Designing a minibinder against bacterial arsenate reductase

An arginine stands out at this site on bacterial arsenate reductase, projecting from a target helix toward the second and fourth helices of an 84-residue minibinder. Every structure and every effect on binding described here is computed, not measured.

Target sequence: MGLKVYEYSKCSTCVKALKFLDTKKVKYEKLPIVEQPPTLKELKTMLSYLEEQGGSFKNLFNTSGQLYREFGISDKLKAGMTETEALKLLAANGKLIKRPFILSDKTGTVGFKEDVWKKLFTK

Starting binder: SPTEREIRRLLRELDRAARRLVERGTEAAAQEVKRVASAILDIIDLQGDYKPLAAAGGKRLLRRYGRDPVARKMLADFIYRAEN

Predicted complex (target, then binder):
Amino acid sequence: MGLKVYEYSKCSTCVKALKFLDTKKVKYEKLPIVEQPPTLKELKTMLSYLEEQGGSFKNLFNTSGQLYREFGISDKLKAGMTETEALKLLAANGKLIKRPFILSDKTGTVGFKEDVWKKLFTK
Amino acid sequence: SPTEREIRRLLRELDRAARRLVERGTEAAAQEVKRVASAILDIIDLQGDYKPLAAAGGKRLLRRYGRDPVARKMLADFIYRAEN
Repeated sequence: MGLKVYEYSKCSTCVKALKFLDTKKVKYEKLPIVEQPPTLKELKTMLSYLEEQGGSFKNLFNTSGQLYREFGISDKLKAGMTETEALKLLAANGKLIKRPFILSDKTGTVGFKEDVWKKLFTK
Repeated sequence: SPTEREIRRLLRELDRAARRLVERGTEAAAQEVKRVASAILDIIDLQGDYKPLAAAGGKRLLRRYGRDPVARKMLADFIYRAEN
């Protein structure tokens, strides 16, 4: 029922996001995205939220990360990687998932943009 | 800051690597572009405040080398990954 935040402690974007939530006194469960990645079900739920926001499964990828390069994700997407293939890769590889990954039963987003997050948490 | 200086140094190295790719067209030259681009991406993956700096650098290099189809493709990929 509550908010889950999958994050990576060495990532400055994740540090900023957690500070934002703490300042707003938002309660959340912090989860280590590499060791305990979002499940396939959670990834599907997040995808639904992203699609409502005009996004796609491509938004789930950590595009600056080493695994994105090593797995050749850019080339696979150009070659027609399916949503099902993408979700399986993401569920198996926490380093491949864009972080912070913020999920509840009412909303979800990936990445931290302060203006976006202000809209999400002003209520 | 030390991180900004390192990214600017790596962008200069990327410039040289892209020039060599355009001049030589070899797999070795393409691998050097990939290596330098990856080094920049590794930094901004942890230090996201520097993503705009990396992306702006990539766009300048795309303007410089983008008539070459291989360099264009590699630099466009770098810019996309730096921005997203």

That arginine is target R69. Each variant edits the current lead, which at first is the starting binder.

What does L46K+K73T+N84S do? It brings a large predicted loss. Binder L46 in helix 2 had rested against target Y8 and K10, K73 had grazed target K78, and N84 had made backbone hydrogen bonds to target T63 and K98. No reliable pose remains. A lysine beside K10 may be repelled, but the edits are not separated.

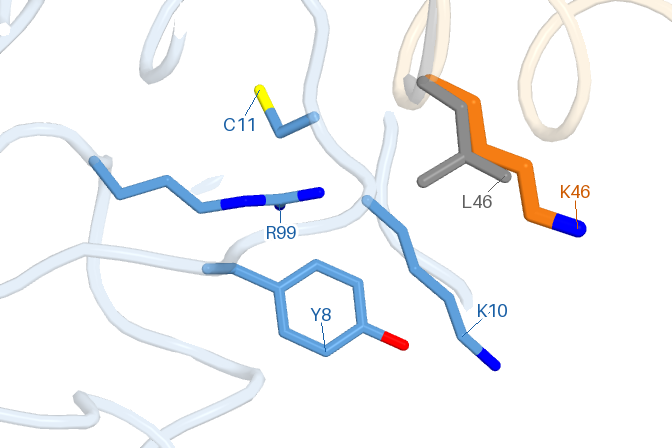
L46K is overlaid on the earlier pose, with the old side chain gray, the new one orange, and target Y8, K10, C11 and R99 blue. Only one of the repeated predictions is pictured each time, with dashes for its possible hydrogen bonds; the text counts only contacts that most of the models share.

How does D42T fare? It comes out far behind in the prediction. Binder D42 in helix 2 had formed a salt bridge with target R69. Neutral threonine cannot replace that charge pairing, which probably explains why the binder's placement becomes uncertain.

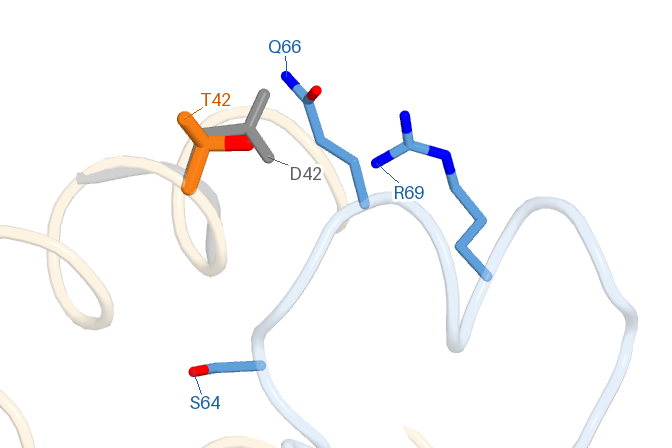
D42T is overlaid on the earlier pose beside target S64, Q66 and R69.

What follows from S38E? The prediction is about level, and the edit is not kept. This helix 2 position trades a hydrogen bond to target R69 for a salt bridge, perhaps adding little because binder D42 already pairs with that arginine.

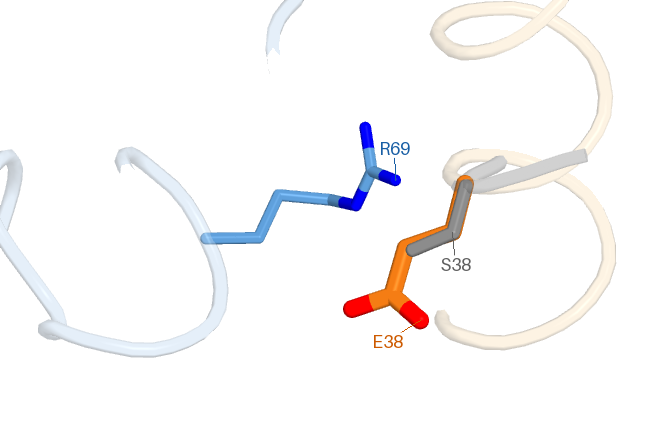
S38E is shown beside target R69.

What about S38W+L41N+D45Y? It underperforms badly in silico, with no dependable pose. In binder helix 2, S38 had contacted target R69 and L41 target S64, while D45 had hydrogen-bonded to target N62 and S64 and paired with R99. Replacing that small acid with a bulky ring is a plausible cause, though any of the edits could contribute.

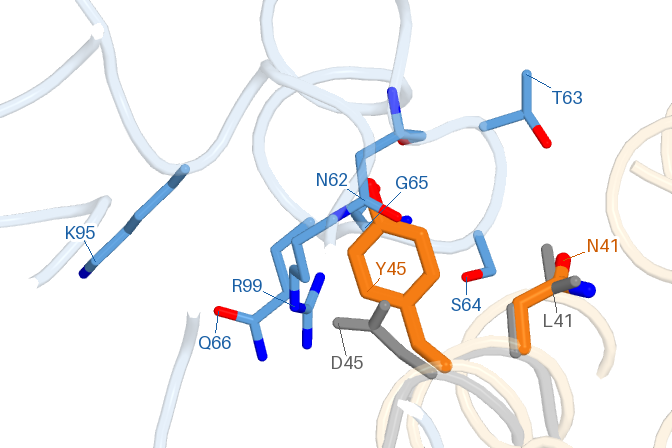
D45Y and L41N are overlaid on the earlier pose near target N62, S64 and R99.

Where does S38W+L46G+D49Q land? It falls far behind in the prediction and cannot be placed reliably. Glycine lacks the side chain that lay against target Y8 and K10, glutamine cannot keep the salt bridge from helix 3 to target K16, and tryptophan adds bulk near target R69. Their separate costs are unknown.

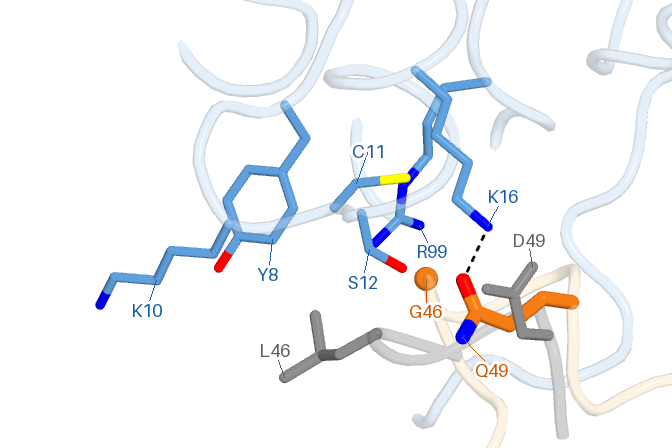
L46G and D49Q are shown near target Y8, K10, S12 and K16.

What is the effect of D42A+I44S+D49L? It is predicted to weaken binding greatly, leaving no convincing pose. The acids that paired with target R69 and K16 are gone. That seems a likelier cause than the loss of binder I44, which only brushed target S64.

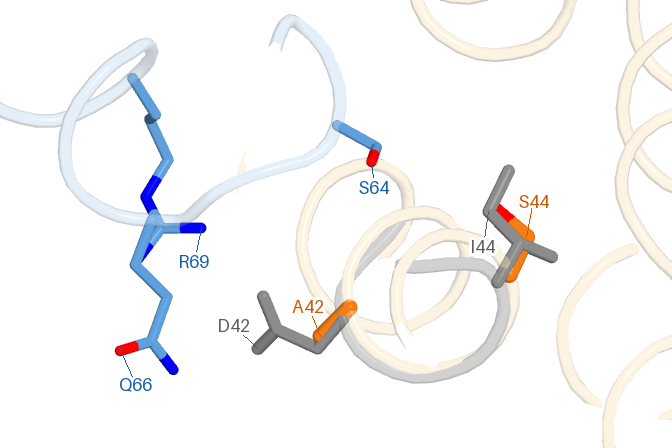
D42A and I44S are overlaid on the earlier pose beside target S64, Q66 and R69.

How does R60E compare? It outperforms the start in silico and becomes the current lead. Neither arginine nor glutamate at this helix 3 position keeps contact with the target, so the contacts do not explain the gain. A more negative binder might suit a site rich in lysine and arginine.

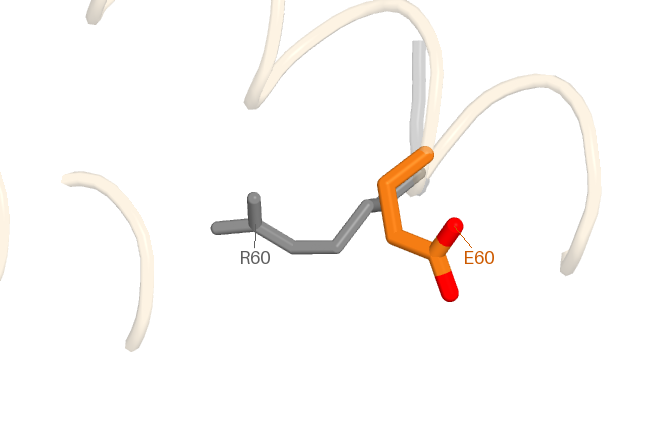
R60E is shown with no target residue near enough to draw.

What does I7T do? It gives a predicted gain and joins R60E in the current lead. This helix 1 position becomes smaller and more polar, but has no lasting target contact before or after, leaving the reason open.

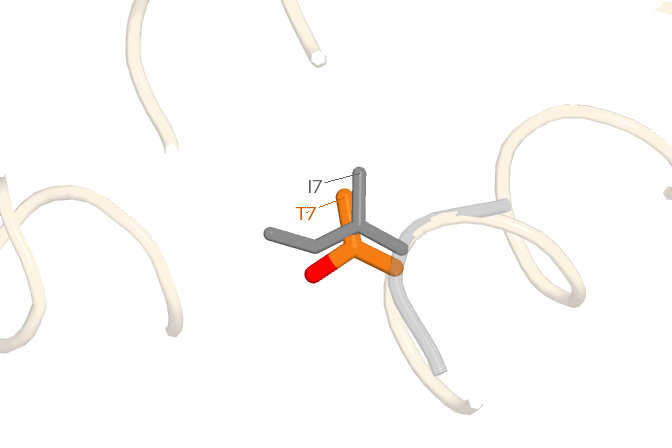
I7T is shown with no target residue within drawing range.

What happens with L41K? The predicted loss is large, and the pose becomes unreliable. Binder L41 had nestled against target S64. Lysine puts a charge where a nonpolar side chain seems to fit better.

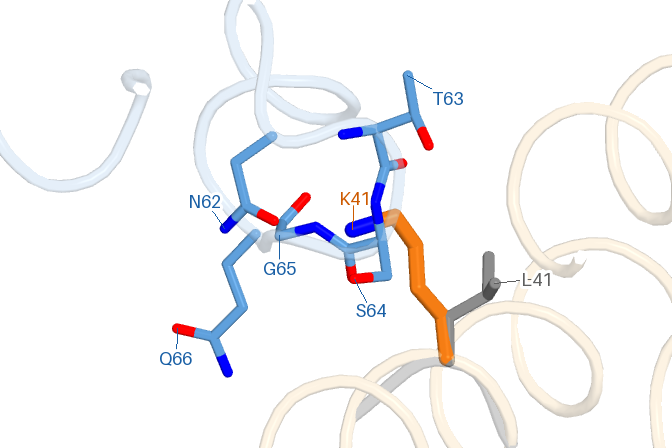
L41K is overlaid on the earlier pose beside target N62 through Q66.

How does Y80H fare? It underperforms severely in silico. The tyrosine in binder helix 4 had leaned on target T63. A smaller, more polar ring may fail to hold that contact in this design, though there is no trustworthy pose to check.

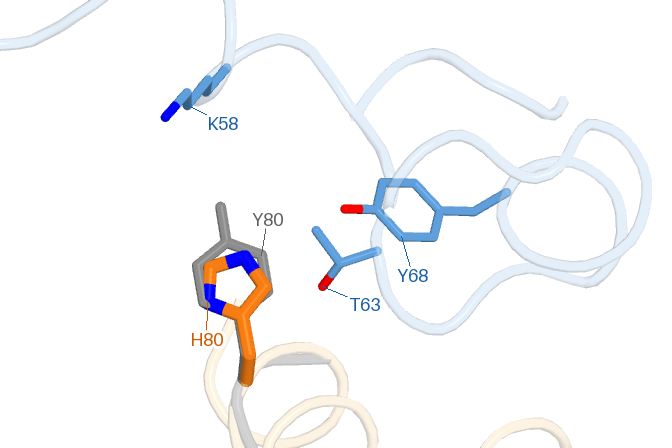
Y80H is overlaid on the earlier pose near target K58, T63 and Y68.

What comes of L46E+M74L+R81F? It roughly ties with the current lead in the prediction and is not carried forward. Binder E46 keeps leucine's contacts and adds a hydrogen bond to target Y8, while position 74 stays out of the interface. In helix 4, F81 lies against target Y68 and R69, removing a positive charge near R69. Elsewhere, binder L41 shifts from target S64 to R69, D42 gains target Q66, and D77 loses its hydrogen bond to target S74. These changes may offset one another.

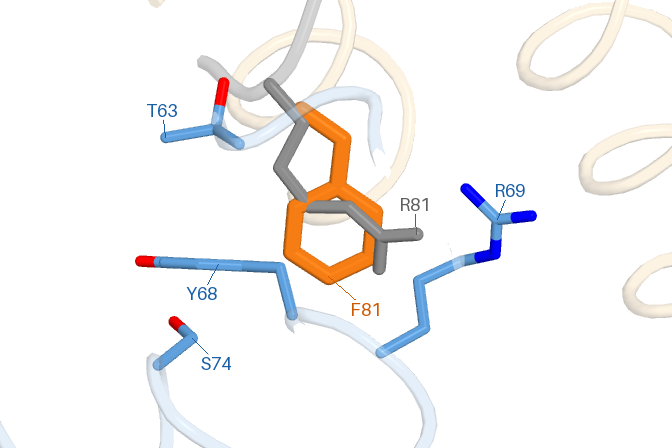
R81F is shown with target T63, Y68, R69 and S74.

What does S38E do in the current lead? Again the prediction hardly moves, and serine stays. Here serine only grazes target R69, whereas glutamate forms a salt bridge with it. An added contact need not improve a design.

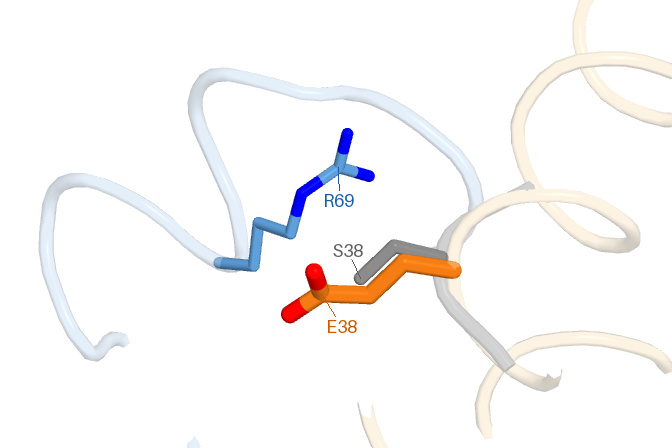
S38E is shown next to target R69.

What about D49E? It is predicted to weaken binding sharply, and no clear pose emerges. Binder D49 had formed a salt bridge with target K16. Glutamate keeps the charge but is longer, suggesting that reach or local helix geometry matters too.

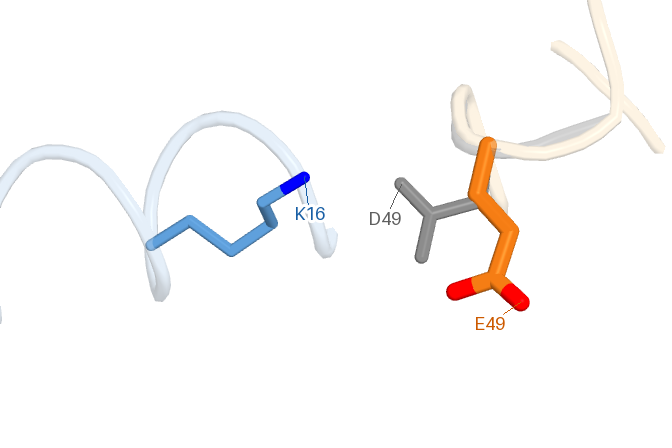
D49E is overlaid on the earlier pose beside target K16.

Where does D45G land? It comes out far behind in the prediction, without a settled pose. Glycine removes the carboxylate that engaged target N62, S64 and R99, and may also loosen binder helix 2. This single edit supports the earlier suspicion that the aspartate is an anchor.

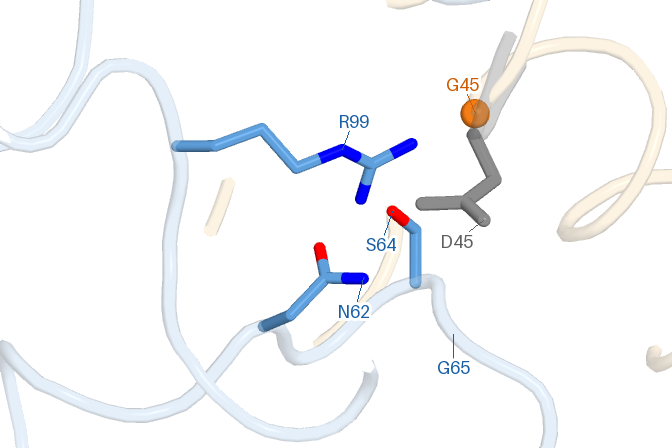
D45G is overlaid on the earlier pose near target N62, S64, G65 and R99.

What follows from L61A+V70R+Y80H? The result is a large predicted loss and an uncertain placement. Binder L61 in helix 3 and V70 in helix 4 had no persistent target contacts, though they may support the fold. Y80H, beside target T63, was already costly alone, and these partners do not offset it.

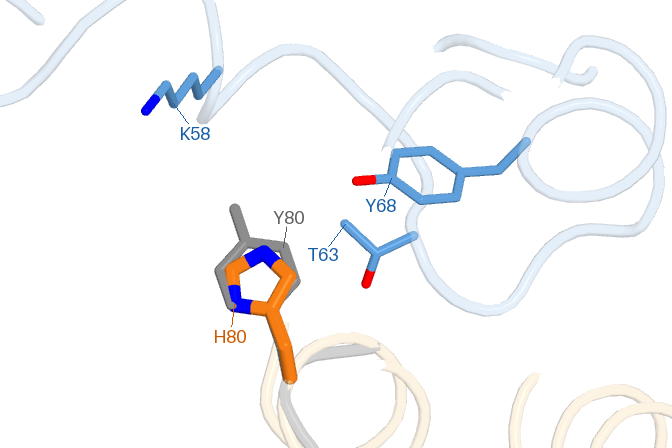
Y80H from this variant is overlaid on the earlier pose near target K58, T63 and Y68.

What does K51Y do? It brings a large predicted loss and leaves the pose in doubt. Binder K51 in helix 3 had only skimmed target S64, so the contacts do not explain the result, though the ring may crowd its surroundings.

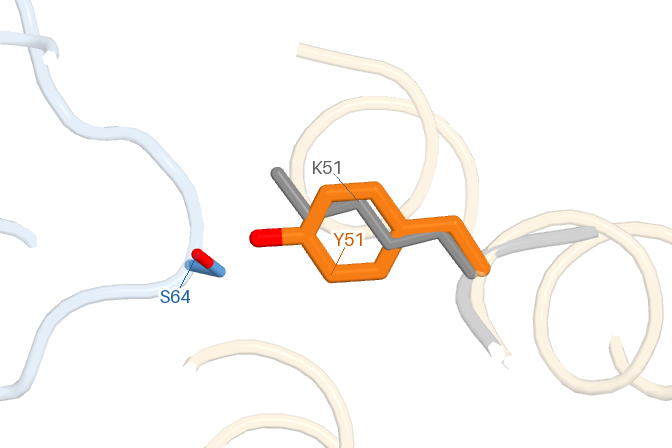
K51Y is overlaid on the earlier pose beside target S64.

How does E6R+Y80H+R81M compare? It comes out far ahead in the prediction and becomes the current lead. Binder H80 exchanges tyrosine's contact with target T63 for packing and a hydrogen bond with target Y68. Binder M81 fits against target T63, Y68 and R69, and its backbone bonds to that of target S64. Position 6 in helix 1 makes no steady contact either way.

The wider interface also shifts. Binder L41 moves from target S64 to R69, D42 bonds to target Q66, and K73 pairs with target D75, while G48 and D77 lose hydrogen bonds to target S12 and S74, respectively. Methionine may relieve repulsion near R69 and let histidine settle differently. Yet Y80H alone fared poorly and the variant containing R81F only tied, so the credit belongs to the combination.

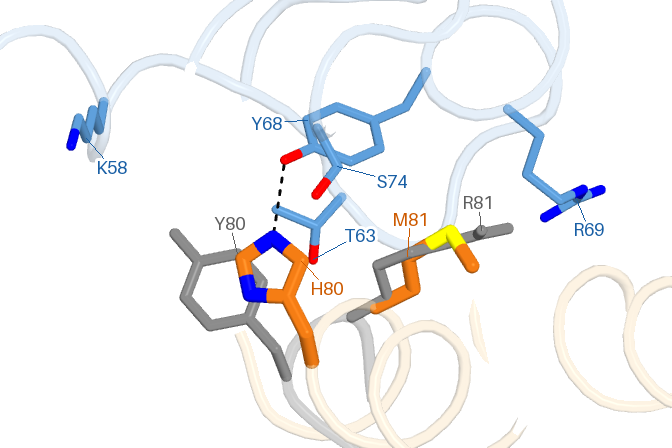
R81M and Y80H are shown with target K58, T63, Y68, R69 and S74.

What is the effect of L41E? It underperforms heavily in silico, with no reliable pose. Binder L41 had been resting against target R69, so an acid might seem a natural partner. With lysine also costly here, and asparagine part of a losing variant, the position appears to need nonpolar packing.

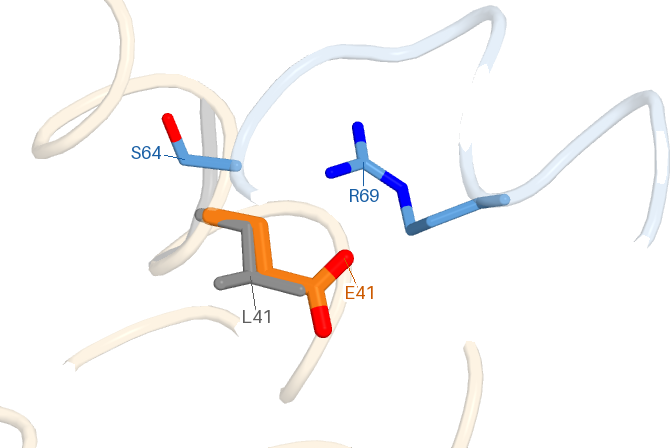
L41E is overlaid on the earlier pose beside target S64 and R69.

The best design overall carries E6R+I7T+R60E+Y80H+R81M. It far outperforms the start in silico, and its interface is modelled with confidence.

Final binder: SPTERRTRRLLRELDRAARRLVERGTEAAAQEVKRVASAILDIIDLQGDYKPLAAAGGKELLRRYGRDPVARKMLADFIHMAEN

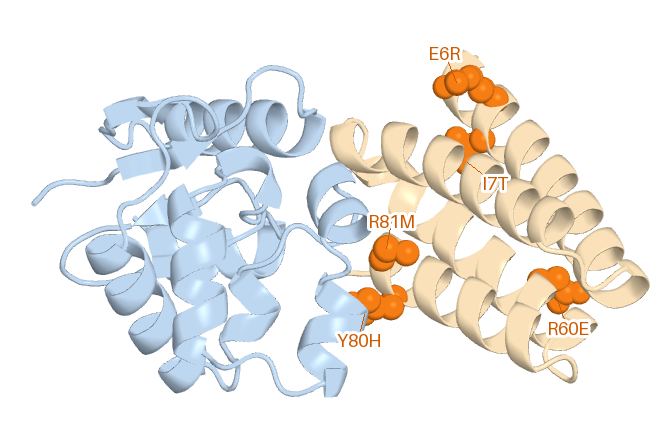
The final complex is shown with the target pale blue, the binder pale orange, and side chains that differ from the start as orange spheres.

The predictions favor binder aspartates facing the target's positive residues: D42 at target R69, D45 at target R99 and the N62 and S64 loop, and D49 at target K16. They favor leucine at binder position 41, and a side chain at 46 that can lie along target Y8 and K10. In helix 4, they favor H80 together with uncharged M81 against target T63, Y68 and R69, a pairing seen only alongside E6R, while binder K73 and D77 pair with target D75 and K78. Away from the interface, they prefer binder T7 and E60. They disfavor removing the anchoring acids, lengthening D49, placing either charge at 41, putting tyrosine at 51, and introducing H80 on its own.